# Editing a nanobody against a cytokinin riboside 5'-monophosphate phosphoribohydrolase

A protein surface built from helices and loops poses a mixed chemical problem. A binder has to cover greasy side chains while giving new partners to any polar groups that it cuts off from water. Here the surface belonged to cytokinin riboside 5'-monophosphate phosphoribohydrolase from Alphaproteobacteria, and the binder was a 121-residue nanobody. All structures and binding outcomes were computed, and none was tested by experiment.

Target: MANFCVFGGAAKGTSDQFVADAETIGRMLAARGHKLTYGGGRTGLMGAVSGGALDAGGHVHGIIPHFLESLEVGNHKVQELEVVENMHERKAKMYGQADGFIVLPGGLGTMDEWMEVMTWNQLGLLNAPVFVLNTDGYWQALLDMLEHANKTGFIHSKGVFELYIGATPDQLIDLIDGQKRATG

Starting nanobody: QVQLVESGGGLVQAGGSLRLSCAASGFISGLHAYAWYRQAPGKEREWVAAILSGVDKARYADSVKGRFTISRDNAKNTVYLQMNSLKPEDTAVYYCNVIEFFGPFDFEQYWGQGTQVTVSA

Residues are numbered sequentially along each chain, without an antibody scheme. A script chose the edits, always in the nanobody, and applied them to the best design so far. The starting design had no reliably predicted position on the target.

## Trial 1: K57R+I99V+F101Y

K57R+I99V+F101Y lowered computed binding. The edits kept a positive charge in CDR2, while shortening one CDR3 side chain and adding a hydroxyl to another. Neither design docked convincingly, so contacts could not explain the loss, and the start was kept.

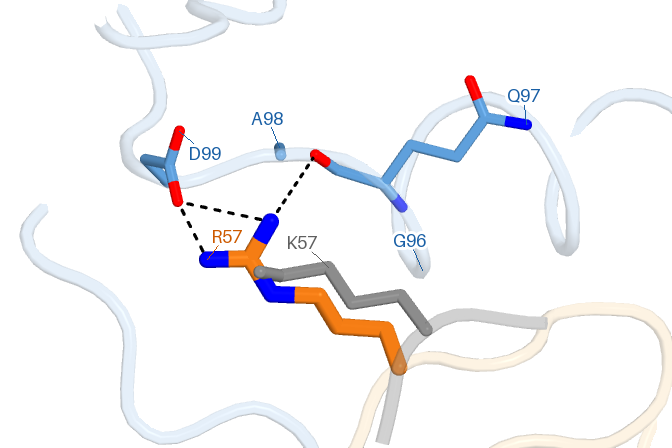
K57R near target Gly96, Gln97, Ala98 and Asp99, with the old side chain gray, the new one orange and target residues blue. In every panel, a dashed line is a polar contact in that particular model; the description keeps to bonds found in a majority of the models.

## Trial 2: H32V+V55M+K57R

H32V+V55M+K57R gave a poorer predicted binder. Arg57 now came with a nonpolar replacement for histidine in CDR1 and a longer, flexible side chain in CDR2. The binder's placement stayed uncertain, and the edits were dropped.

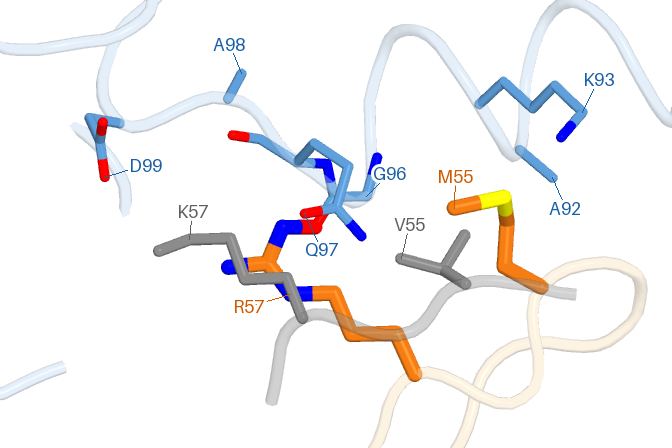
V55M and K57R beside target Ala92, Lys93, Gly96 and Asp99.

## Trial 3: G54R+F105G

With G54R+F105G, the nanobody was predicted to bind worse. CDR2 traded a flexible glycine for a long cation, and CDR3 lost an aromatic ring. Either could have reshaped its loop, but no dependable model showed how, and neither was retained.

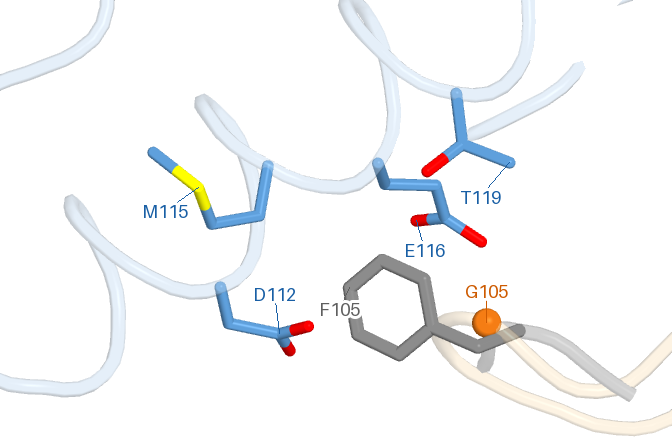
F105G near target Asp112, Met115, Glu116 and Thr119.

## Trial 4: L31I+L52I+G103A

Computed binding went down with L31I+L52I+G103A, which was discarded. The isoleucines moved a branch closer to the backbone in CDR1 and CDR2, and alanine restricted the CDR3 backbone. Again, no trustworthy interface emerged.

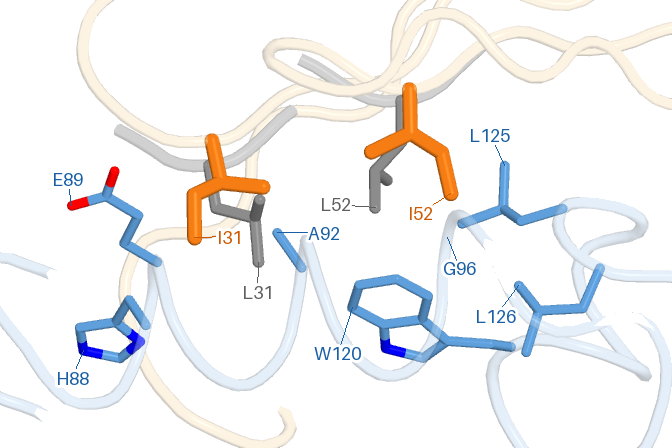
L31I and L52I with target His88, Ala92, Trp120 and Leu125.

## Trial 5: L31I+K57R+F107Y

L31I+K57R+F107Y was also predicted to bind worse than the start, which remained in place. Two earlier edits were joined by a hydroxyl on a CDR3 ring, without settling the pose. Every variant carrying Arg57 had lost, but always alongside other edits, so arginine could not be singled out.

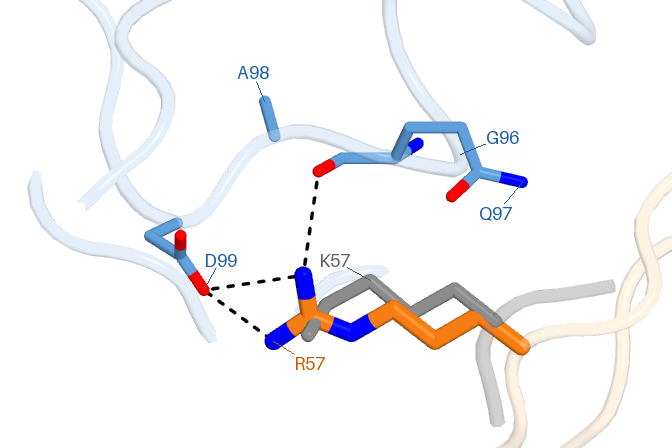
K57R beside the target stretch from Gly96 to Asp99.

## Trial 6: F102I+F107Y

F102I+F107Y made a poorer predicted binder and was set aside. One CDR3 ring became aliphatic and another more polar. There were no reliable contacts from which to read a cause.

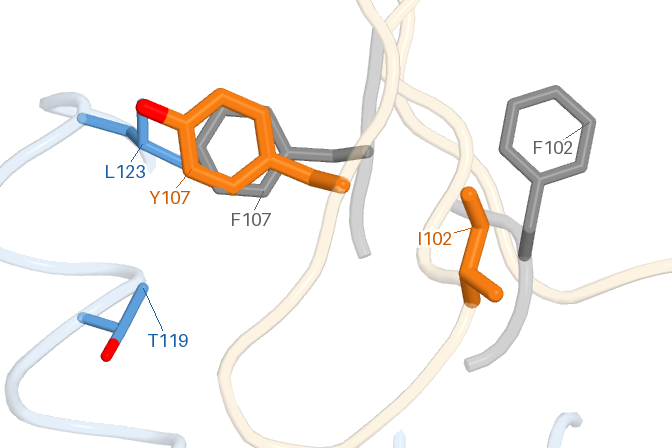
F102I and F107Y with target Thr119 and Leu123.

## Trial 7: L52M+K57L+R59L

After L52M+K57L+R59L, computed binding fell. CDR2 became greasier, giving up two positive side chains able to donate hydrogen bonds. The docking remained unresolved, and the start was retained.

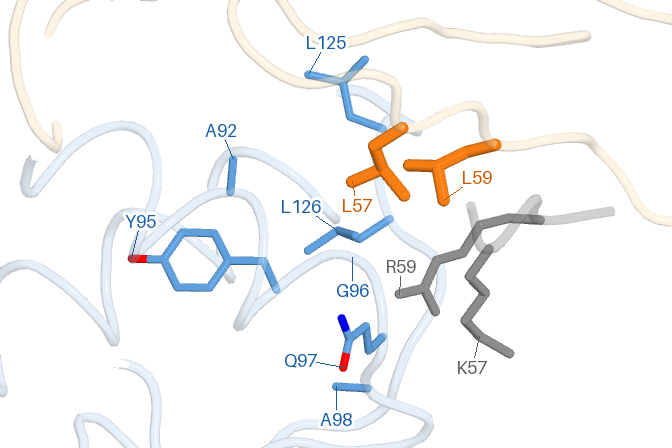
K57L and R59L near target Tyr95, Gly96, Gln97, Ala98 and Leu126.

## Trial 8: L52S+S53W+F107R

The L52S+S53W+F107R variant was predicted to bind worse and went no further. It shifted bulk along CDR2 and replaced a CDR3 ring with a charge. It too lacked a credible pose to explain the result.

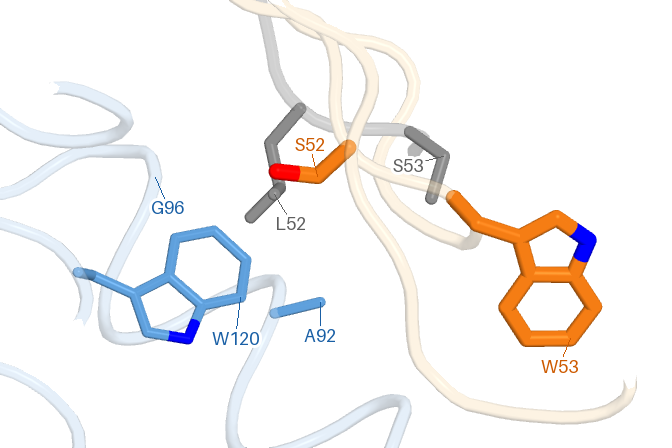
L52S and S53W with target Ala92, Gly96 and Trp120.

## Trial 9: N97M+F107Y

N97M+F107Y raised computed binding and became the best design so far. The nanobody now took up a definite position, with its Tyr107 resting against target Leu123, a natural hydrophobic partner for a ring.

The binder's Met97, at the base of CDR3, made no consistent contact with the target and may have acted by supporting the loop. Tyr107 had also appeared in two losing variants, so its effect may have depended on the accompanying edits. The gain could be assigned only to the pair.

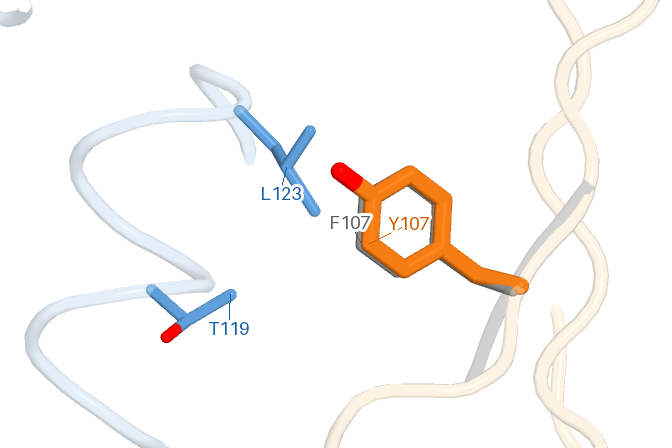
F107Y beside target Thr119 and Leu123.

## Trial 10: H32V+A33G+I99V

H32V+A33G+I99V was predicted to bind far better, and all three edits were carried forward. In CDR1, His32 had made no lasting contact, whereas Val32 grazed target Leu125. Ala33 had leaned on that leucine, and Gly33 only brushed it. In CDR3, Val99 kept the contacts of Ile99 with target Leu123 and Leu125.

More changed elsewhere. The binder's Leu52 met target Leu125, its Tyr107 reached target Thr119, and its Gln109 replaced its Tyr37 in hydrogen bonding to the backbone of target Leu123. Binder Leu31 left target Ala92 and Trp120.

All three new side chains were smaller, which may have let the nanobody seat differently around the target's leucines. Val32 and Val99 had each featured in an earlier loss, however, and no edit was tested alone.

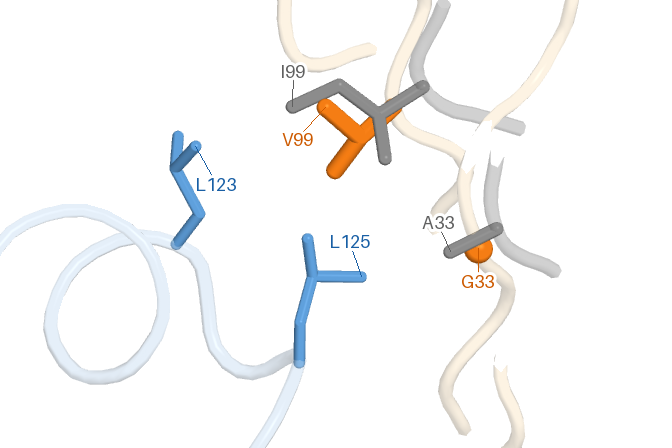
A33G and I99V with target Leu123 and Leu125.

## Trial 11: G33L+Y34K+F105L

Computed binding dropped sharply with G33L+Y34K+F105L, and the rejected variant no longer had a dependable pose. Previously, the binder's Gly33 and Tyr34 had skimmed target Leu125, while its Phe105 lay against target Met115 and Glu116.

Added bulk and charge next to a hydrophobic leucine could have disrupted the fit. The loss of a broad ring against the target helix could also have contributed.

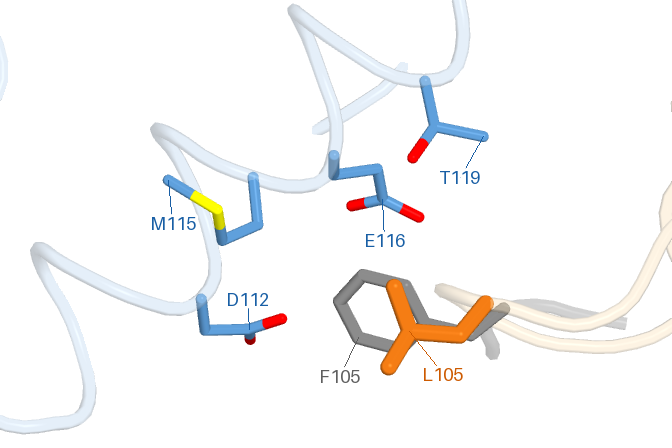
F105L, laid onto the earlier design's pose, with target Asp112, Met115, Glu116 and Thr119.

## Trial 12: L52G+R59F+M97S

L52G+R59F+M97S produced a far poorer predicted binder with no settled placement, and was not kept. The binder's Leu52 had covered target Trp120 and Leu125, and its Met97 had lightly touched target Leu123. Its Arg59 had lain against target Leu126 and hydrogen bonded to the backbone of target Tyr95, Gly96 and Ala98.

Arginine can donate to several backbone carbonyls at once, which phenylalanine cannot do. Losing both this network and hydrophobic cover plausibly explained the large decline.

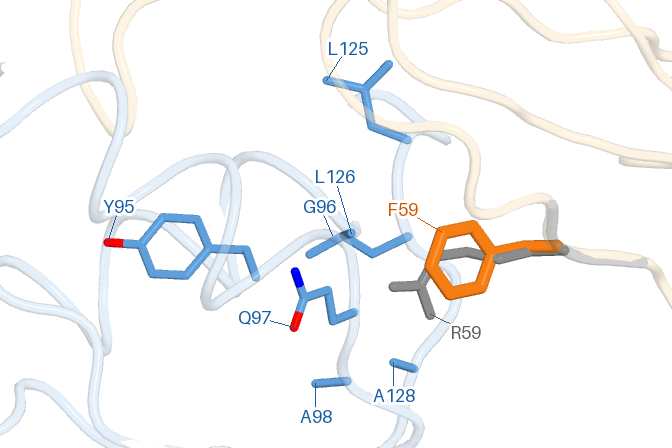
R59F, laid onto the earlier design's pose, with target Tyr95, Gly96, Ala98 and Leu126.

## Trial 13: G54L+V55A+F101I

With G54L+V55A+F101I, computed binding went up, giving a new best design so far. In CDR2, Leu54 reached target His88 where glycine had made no stable contact, and Ala55 preserved valine's contact with target Gly96. In CDR3, Phe101 had rested on target His88. Ile101 instead hydrogen bonded to that histidine through its backbone and settled against target Trp120.

Binder Leu31 also met target His88, and binder Lys57 gained a backbone hydrogen bond to target Gln97 and a contact with target Ala98. Binder Gln109 lost its hold on target Leu123. Fitting aliphatic side chains around the target's histidine and tryptophan rings may have outweighed that loss, although the individual contributions were unknown.

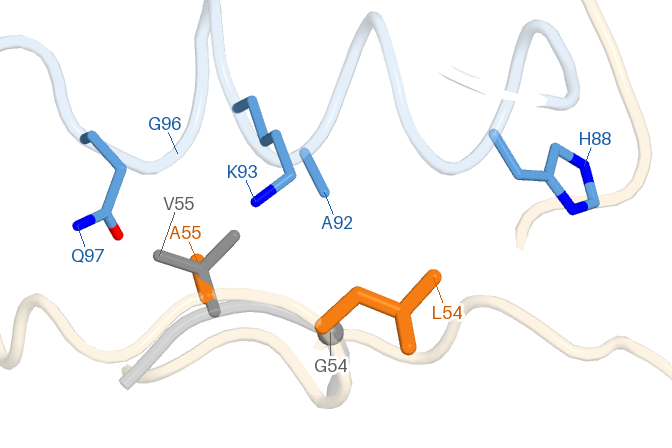
G54L and V55A near target His88, Ala92 and Gly96.

## Trial 14: K57H+R59F+F105M

K57H+R59F+F105M was predicted to bind worse, so the previous design stood. The binder's Lys57 had formed a salt bridge with target Asp99 and a backbone hydrogen bond to target Gln97. His57, shorter and usually neutral, made neither and simply lay against target Gly96 and Gln97.

Binder Phe59 touched target Gly96, Leu126 and Asn127 but lacked arginine's hydrogen bonds. Binder Met105 did not maintain phenylalanine's contacts with target Met115 and Glu116, and binder Val99 left target Leu123. New contacts, including a backbone hydrogen bond from binder Tyr60 to target Asn127, apparently did not compensate.

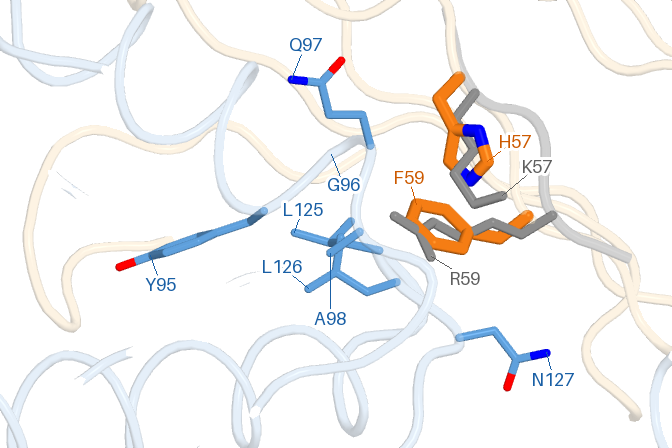
K57H and R59F with target Tyr95, Gly96, Gln97, Leu126 and Asn127.

## Trial 15: I101A+Y107F

I101A+Y107F sent computed binding down, and both edits were dropped. Binder Ala101 lost isoleucine's contact with target Trp120 and the backbone hydrogen bond to target His88. Since alanine has the same backbone groups, the larger side chain may have helped position them.

Binder Phe107 still lay against target Thr119, Trp120 and Leu123, but without a hydroxyl it lacked tyrosine's hydrogen bond to that tryptophan. Elsewhere, binder Leu31 left target His88 and binder Lys57 lost its bond to target Gln97, while binder Val32 and Leu52 gained hydrophobic contacts. Either edit could have driven the decline.

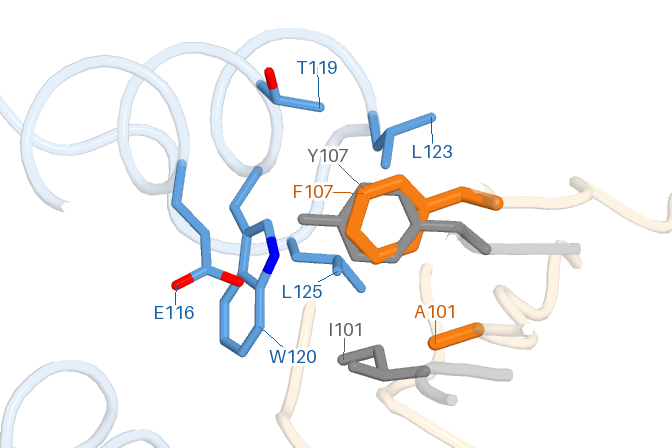
I101A and Y107F with target Thr119, Trp120 and Leu123.

## The resulting design

The overall best design came from trial 13 and carried H32V+A33G+G54L+V55A+N97M+I99V+F101I+F107Y. It was predicted to bind far better than the start, with a confidently modelled interface.

Final nanobody: QVQLVESGGGLVQAGGSLRLSCAASGFISGLVGYAWYRQAPGKEREWVAAILSLADKARYADSVKGRFTISRDNAKNTVYLQMNSLKPEDTAVYYCMVVEIFGPFDYEQYWGQGTQVTVSA

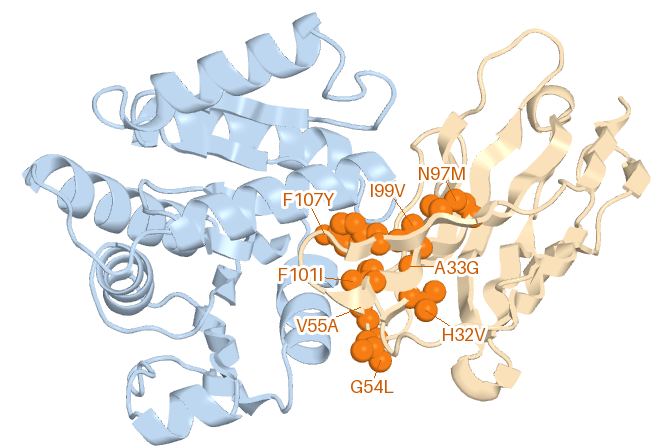
The final complex, with the target pale blue, the binder pale orange and side chains that differ from the start as orange spheres.

## What this target wants from a binder

The predictions favored aliphatic cover for target His88, Trp120, Leu123 and Leu125, supplied by the binder's Leu31, Ala50, Leu52, Leu54, Val99 and Ile101. Aromatic side chains flanked this core. Binder Phe105 lay against target Met115 and Glu116, and binder Tyr107 both contacted and hydrogen bonded to target Trp120. Framework Trp47 met target Gly124 and Asn127.

Along the polar edge, the models favored long, positive side chains: binder Lys57 for target Asp99, and binder Arg59 for the backbone of target Tyr95, Gly96, Ala98 and Leu126. The backbone of binder Ile101 and Phe102 supplied hydrogen bonds to target His88.

Because edits always came in groups, the cautions apply to combinations. The predictions favored keeping binder positions 33 and 55 small, and disfavored variants that put bulk and charge beside target Leu125, stripped the side chains at binder positions 52 or 101, replaced Lys57 or Arg59, or removed the Phe105 ring or Tyr107 hydroxyl.